# Substitutions in a minibinder against a pyridoxamine 5'-phosphate oxidase-like protein

The target was a pyridoxamine 5'-phosphate oxidase-like FMN-binding protein from Desulfobulbaceae, possibly a single domain of it.

Target sequence: MNHVLLERQVRELFQQQLLGVLATNTGSAVAEPYVSLIAFVATEDLRRLIFFTSRNTRKFNNIVTNSQVSMLIDNRTNQAGDFQTALAVTVLGRAIEQHGAEKSSLQKLFLARHPELEAFALDSSSALIEILVERYILVSRFQQVNELVMHSYKTMTA

Starting 70-residue binder: SPTKAERSRALRLLILYPIGEAKEMQDMGKEAAAKKLIKQIRAMADKLSDAERQQIDDVMAAVLGVGPNQ

Computed backbone of the complex, before any changes:
């Protein structure tokens, strides 16, 4: 599958879906996986996913102690048309809290996508979380599976 | 630009996320934080019709165990 075509599929899905399922885990020797619903936005290059969560949540405690996360985003309707048009995307990456100028920039991106969540995002207990995407796993019609591996570009090479 | 109806549908879906956050706070015994977030959720819902707000109130009662004035 062409890399450009896979990126287009992911971008289209993310434009249509408001929420995704986030999976976190404890940082202790006793694993306790936890899934929860989040509102998200991706950066244009698909290297980062952004969401806000309260510091008073299990998912935040998990992220602070274990940065390994995954997400599932899909457009399935659980109807026969899914065979032709359904896409499910698994995101694999690491979550970190952002601060300062990075938070300010990413906050603008999030609120441009989800203006309805402004009070939630700006609450003093809310943390901006960035998922640094390592790869996307796409499952589409007829169980076709593709991977899109992402690389971090901290500095751009011309 | 989205229509008013499209924004209303989007808002009803988006509100599920803060409801889930409030449930997490309750489960962790963080009642003051949950109560503050519940007030924010109701303020978000003020932009909806009476029928749509009732749907949100029903979800909040089922998930959080709160009535419309709690």
């Amino acid at each position: 599958m062409n890399h450009v075509l896979l990126e287009r599929q992911v971008r289209e899905l993310f434009q249509q879906q408001l929420l995704g399922v986030l999976a976190t885990n404890t940082g202790s020797a006793v694993a306790e996986p936890y899934v929860s619903l989040i509102a998200f936005v991706a950066t244009e290059d698909l290297r980062r996913l952004i969401f806000f969560t309260s510091r008073n949540t299990r998912k935040f405690n998990n992220i602070v102690t274990n940065s390994q996360v995954s997400m599932l985003i899909d457009n399935r309707t659980n109807q026969a048309g899914d065979f032709q048009t359904a896409l499910a995307v698994t995101v694999l990456g690491r979550a970190i809290e952002q601060h300062g100028a990075e938070k300010s920039s990413l906050q603008k991106l999030f609120l441009a996508r989800h203006p309805e969540l402004e009070a939630f995002a700006l609450d003093s207990s809310s943390a901006l979380i960035e998922i640094l995407v390592e790869r996307y796993i796409l499952v589409s019609r007829f169980q076709q599976v593709n991977e899109l591996v992402m690389h971090s570009y901290k500095t751009m090479t011309a | 630009s989205p229509t008013k109806a499209e924004r209303s549908r989007a808002l009803r879906l988006l509100i599920l996320y803060p409801i889930g956050e409030a449930k997490e706070m309750q489960d962790m015994g963080k009642e003051a934080a949950a109560k503050k977030l519940i007030k924010q959720i109701r303020a978000m819902a003020d932009k909806l019709s009476d029928a749509e707000r009732q749907q949100i109130d029903d979800v909040m009662a089922a998930v959080l165990g709160v009535g419309p004035n709690q």

The target's site had a hydrophobic patch formed by L37, I38, A39, L117 and F120. Beside it lay a polar stretch from T53 to K59, and L18, H114, E116 and D123 lined the edges. The binder's first helix ran across this site, supported by a loop and a second helix.

All structures and outcomes here were computed, not measured. Each mutant was compared with the parent sequence, the best design up to that point.

## E21->D

E21->D was predicted to bind far more weakly. Binder E21 had hydrogen-bonded to target T53 and the S54 backbone and formed a salt bridge with K59. Aspartate, with the same charge but one carbon less, kept no stable contact, and the binder adopted a different pose.

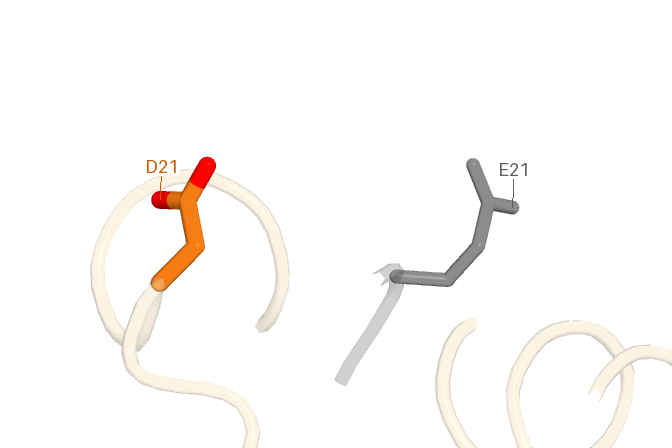
E21->D, with the old binder laid onto the new pose, the old side chain gray, the new one orange, and no target residue (otherwise blue) near enough to draw. Dashes in these pictures mark polar contacts in a single prediction; the text follows the consensus of the predictions, so the two can differ.

## A10->F/M25->L

The model predicted weaker binding for A10->F/M25->L. Binder F10 reached target E116, while binder L25 kept methionine's contact with target N56 and added T57. However, binder L11 lost target E116, and binder L14 lost target L18 and H114. The added packing may have displaced more useful contacts.

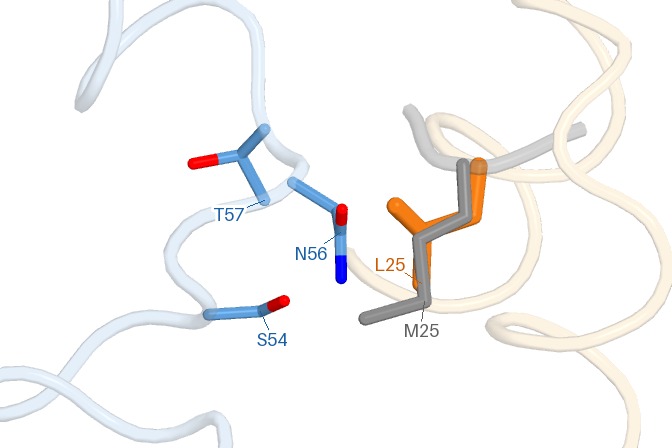
M25->L with target S54, N56 and T57.

## E21->D/A33->S

E21->D/A33->S was predicted to be harmful. This time binder D21 kept the bonds to target T53, S54 and K59, and binder S33 added a hydrogen bond to target N56, which alanine had only packed against. The smaller penalty than for E21->D alone suggested that serine helped hold the pose without making up for the shorter acid.

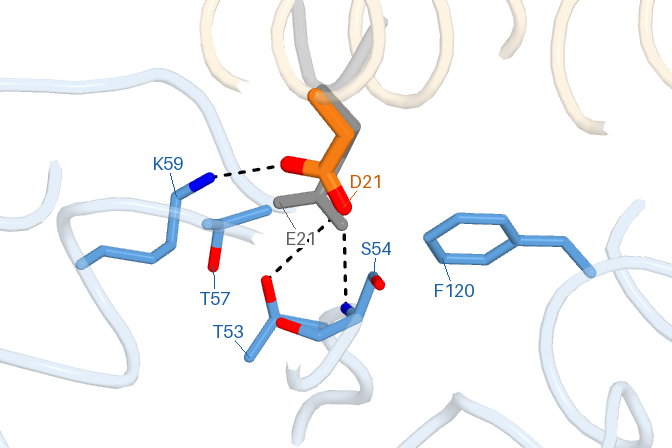
E21->D with target T53, S54, T57, K59 and F120.

## L13->Y

With L13->Y, predicted binding weakened. Binder L13 had rested against target L18, whereas tyrosine only grazed target L19, and binder E21 lost contact with target T57. The larger ring apparently fitted this edge less well.

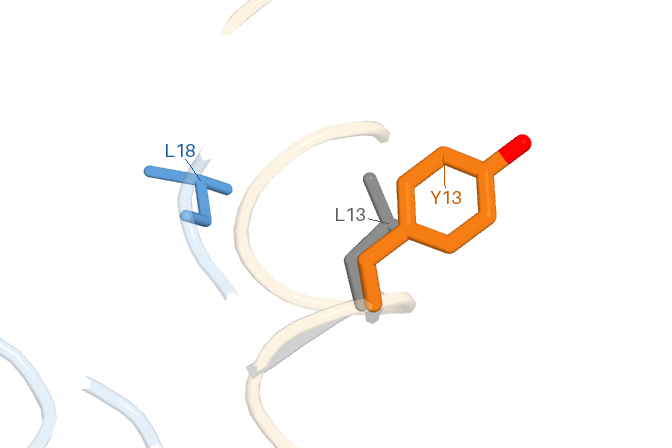
L13->Y with target L18.

## E24->Y/L37->R

E24->Y/L37->R was predicted to be very harmful. Binder E24 had formed a salt bridge with target K59 and hydrogen bonds to Y34 and the R58 and K59 backbone; tyrosine merely brushed R58. Binder R37 gave up leucine's packing on target F120 and brought positive charge near K59. The pose shifted, and either substitution could have been responsible.

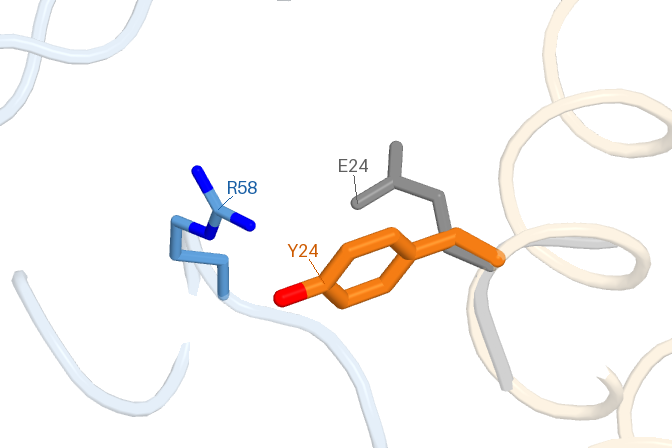
E24->Y with target R58, the old binder laid onto the new pose.

## M25->V/K30->L

Much weaker binding was predicted for M25->V/K30->L. Binder M25 and K30 had both touched target N56, the lysine through a hydrogen bond. The mutant could not be placed with confidence, so contacts offered no explanation, although valine's poor helix propensity may have contributed.

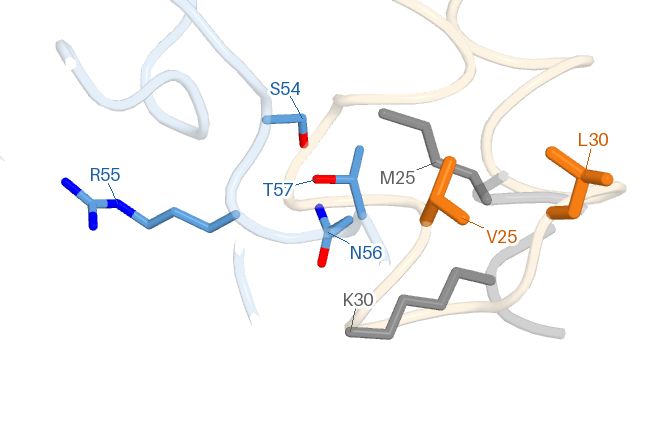
M25->V/K30->L laid onto the earlier pose, with target S54, R55, N56 and T57.

## Y17->F

Y17->F was predicted to bind more tightly and became the parent sequence. Removing the hydroxyl cost a hydrogen bond to the target F52 backbone. The ring kept target I38, A39 and F120 and exchanged L37 for L117. On the second helix, binder Q40 gained target A119, and binder M44 gained target E116 and L117. A wholly nonpolar ring probably settled better into this patch.

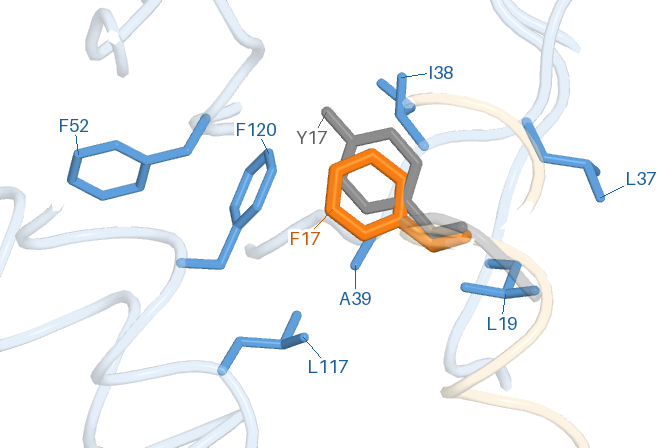
Y17->F with target L19, L37, I38, A39, F52, L117 and F120.

## L13->G/F17->L

Predicted binding fell sharply with L13->G/F17->L. Glycine lost binder L13's light contact with target L18 and L19 and may have loosened the helix. Binder L17 touched target L19, L37, I38 and A39 but, unlike phenylalanine, missed L117 and F120.

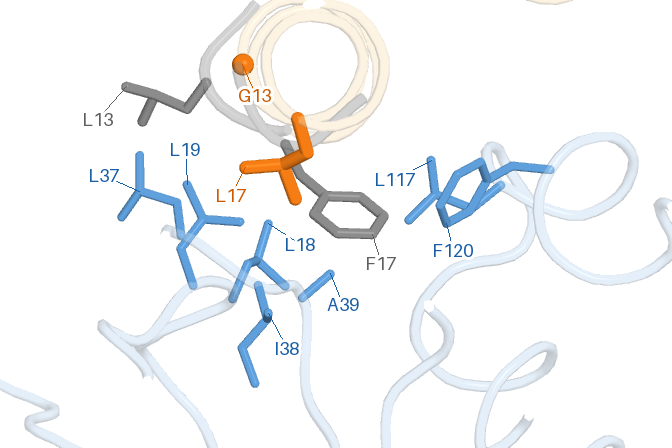
L13->G/F17->L with target L18, L19, L37, I38, A39, L117 and F120.

## F17->L

F17->L alone was also predicted to bind far more weakly. Of the ring's four target partners, leucine retained only F120. In both mutants it covered just one side of the patch, suggesting that it was too small to span from target I38 and A39 to L117 and F120.

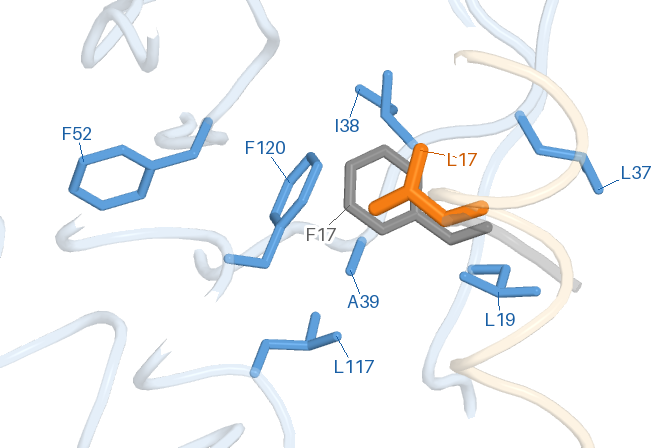
F17->L with target L19, L37, I38, A39, F52, L117 and F120.

## E21->L/M28->N

The prediction for E21->L/M28->N was strongly harmful. Binder L21 touched target T57 but could not reproduce glutamate's bonds to T53, S54 and K59. Binder N28 lost methionine's packing on target N56 and T57, and the pose moved. Both substitutions thus loosened the hold on the polar stretch, and their effects could not be separated.

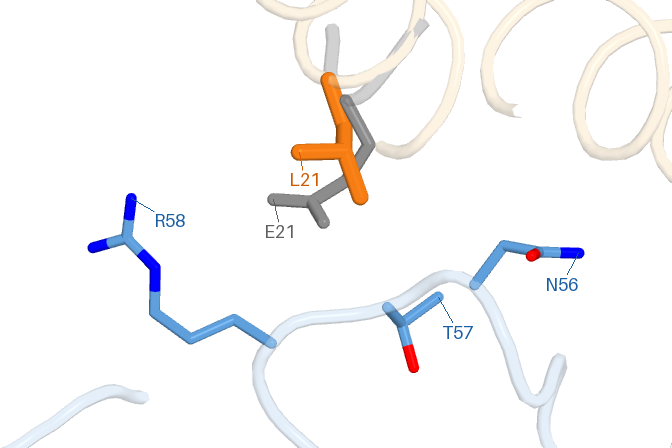
E21->L with target N56, T57 and R58, the old binder laid onto the new pose.

## E24->R/K47->E

E24->R/K47->E was predicted to bind much more weakly. Binder R24 lost glutamate's polar bonds and sat near the positive target R58. Binder E47 lay against the negative target E116, which lysine had only skimmed. Both reversals paired like charges, a plausible reason why the pose shifted and binder F17 left target I38 and A39.

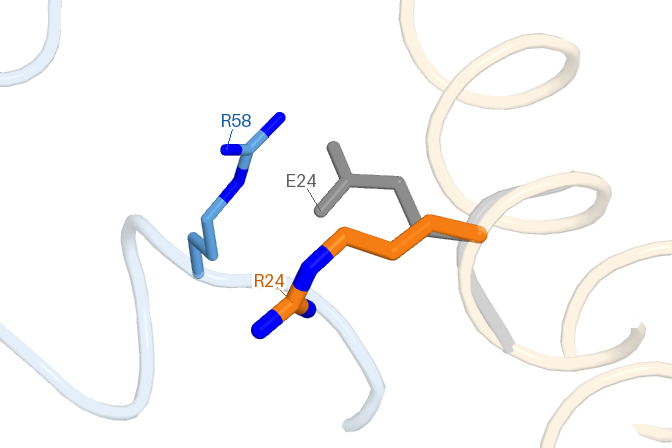
E24->R with target R58, the old binder laid onto the new pose.

## K30->H

K30->H was predicted to be harmless but brought no gain, so it was not kept. Histidine packed against target N56 as lysine had. Contacts shuffled around binder R9, L11 and L14 without evident net effect.

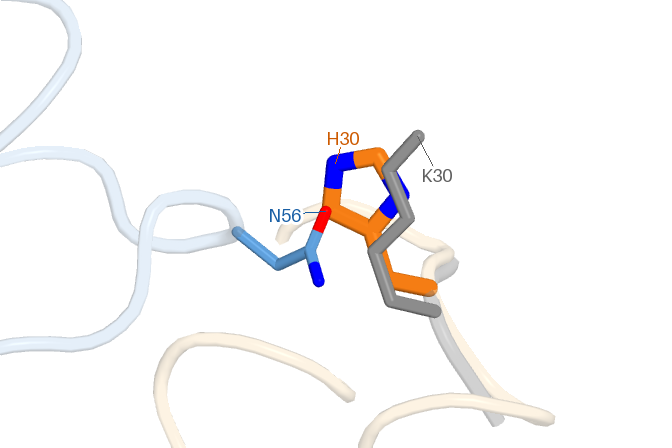
K30->H with target N56.

## P18->W/K30->S

P18->W/K30->S came out with weaker predicted binding. Binder W18 reached target F120, where proline had only grazed L117, but binder S30 lost lysine's contact with target N56. Binder L37 also came off target F120, perhaps crowded out by the bulky indole, though neither substitution was tested alone.

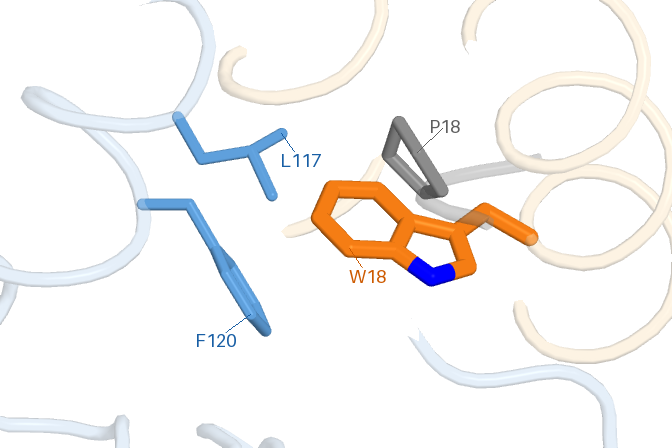
P18->W with target L117 and F120.

## L37->E/M44->Q

The model predicted L37->E/M44->Q to be harmful. Binder E37 still touched target F120, now placing a charge beside the ring. Binder Q44 traded methionine's packing on target E116 and L117 for glancing contact with E116 and A119. Polar side chains probably covered this hydrophobic rim less well.

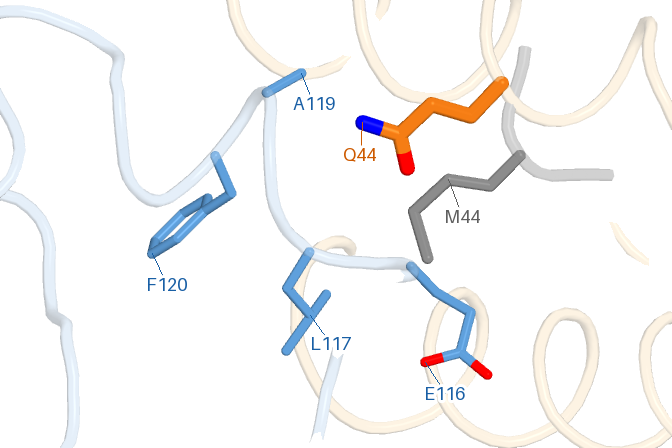
M44->Q with target E116, L117, A119 and F120.

## L14->D/P18->L

Tighter binding was predicted for L14->D/P18->L, which joined Y17->F in the parent sequence. Binder L14 had packed on target E116 and L117; aspartate kept L117 and added a hydrogen bond to H114. Binder L18 packed against target L117 and F120, improving on proline's faint contact, and restored a backbone NH that may have steadied the helix. The gain could not be assigned to either substitution alone.

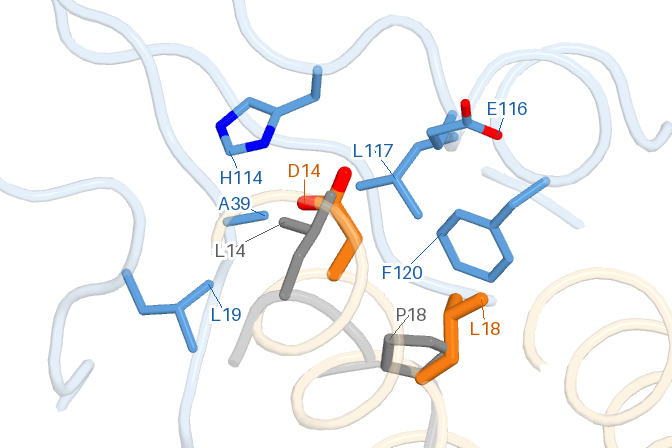
L14->D/P18->L with target L19, A39, H114, E116, L117 and F120.

## E24->R

On this parent sequence, E24->R was predicted to be severely harmful. Glutamate's salt bridge to target K59 and hydrogen bonds to the R58 and K59 backbone vanished, arginine found no lasting partner, and the pose changed. Every replacement at binder position 24 had accompanied a displaced binder, suggesting that this acid anchored it.

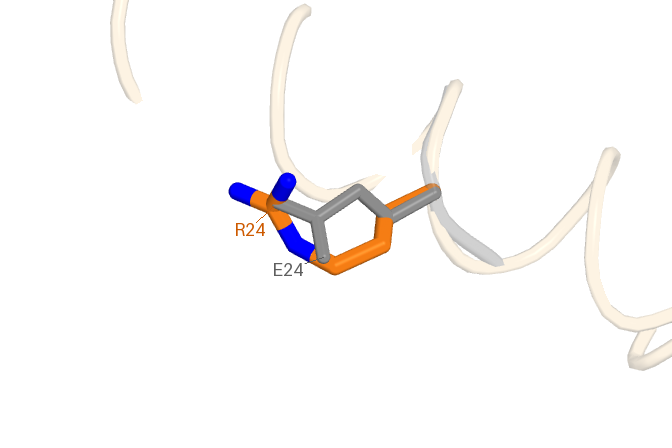
E24->R, with the old binder laid onto the new pose and no target residue near enough to draw.

## F17->W

F17->W was predicted to bind more weakly. Tryptophan kept all of phenylalanine's partners, added target L19, L37 and F52, and hydrogen-bonded to the target L37 backbone. These contacts did not explain the loss; the larger ring may have been a strained fit.

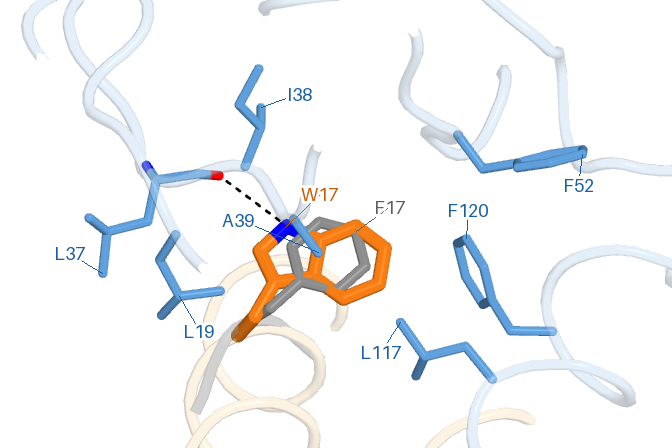
F17->W with target L19, L37, I38, A39, F52, L117 and F120.

## K36->R

K36->R left predicted binding essentially unchanged and was not carried forward. Arginine formed the same salt bridge with target D123 as lysine, so either positive side chain appeared to serve.

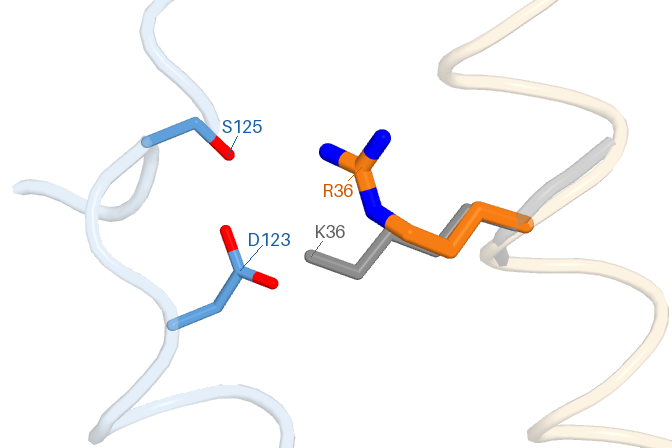
K36->R with target D123 and S125.

## F17->R

For F17->R, the prediction was weaker binding. Arginine kept target I38 and A39 and hydrogen-bonded to the backbone of target L37 and F52, but it lost L117 and F120 and approached the positive K59. As with tyrosine and tryptophan, backbone hydrogen bonding did not appear to match the value of phenylalanine's fit.

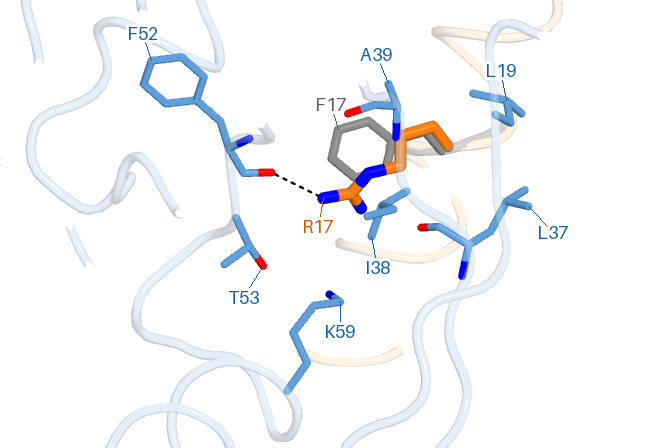
F17->R with target L19, L37, I38, A39, F52, T53 and K59.

## The resulting design and what the predictions favor

The best design overall carried L14->D/Y17->F/P18->L. It was predicted to bind far more tightly than the starting binder, with a confidently modelled interface.

Final sequence: SPTKAERSRALRLDILFLIGEAKEMQDMGKEAAAKKLIKQIRAMADKLSDAERQQIDDVMAAVLGVGPNQ

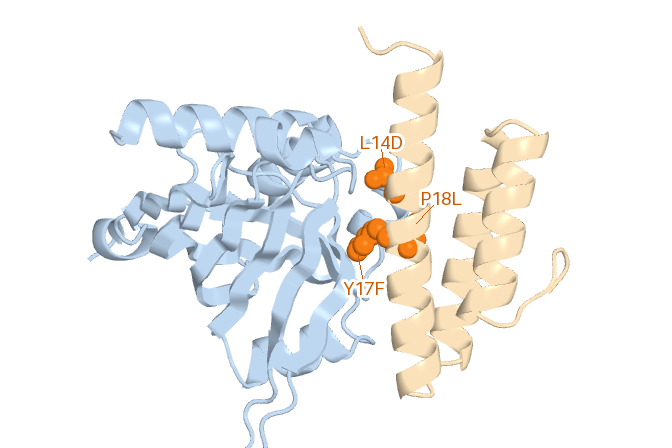
The whole final complex, with the target pale blue, the binder pale orange and the side chains that differ from the start as orange spheres.

The predictions favored an interface carried by three binder positions. Position 17 needed an aromatic ring spanning target I38, A39, L117 and F120, and phenylalanine outperformed tyrosine, tryptophan, leucine and arginine. Positions 21 and 24 were best as glutamates flanking target K59, with binder E21 bonded to target T53 and S54, and binder E24 to the target R58 and K59 backbone.

Around these anchors, the model preferred binder D14 and L18 as a pair, facing target H114 and the hydrophobic patch respectively. Binder L13 suited the edge at target L18 and L19. Evidence from double mutants also supported keeping binder M25 and M28 against the polar stretch, and binder L37 and M44 on the hydrophobic rim. Binder position 30 tolerated lysine or histidine, and position 36 lysine or arginine opposite target D123.

The predictions argued against shortening or removing either anchoring glutamate, bringing positive charge near target R58 and K59, and adding bulk at binder positions 13 or 17.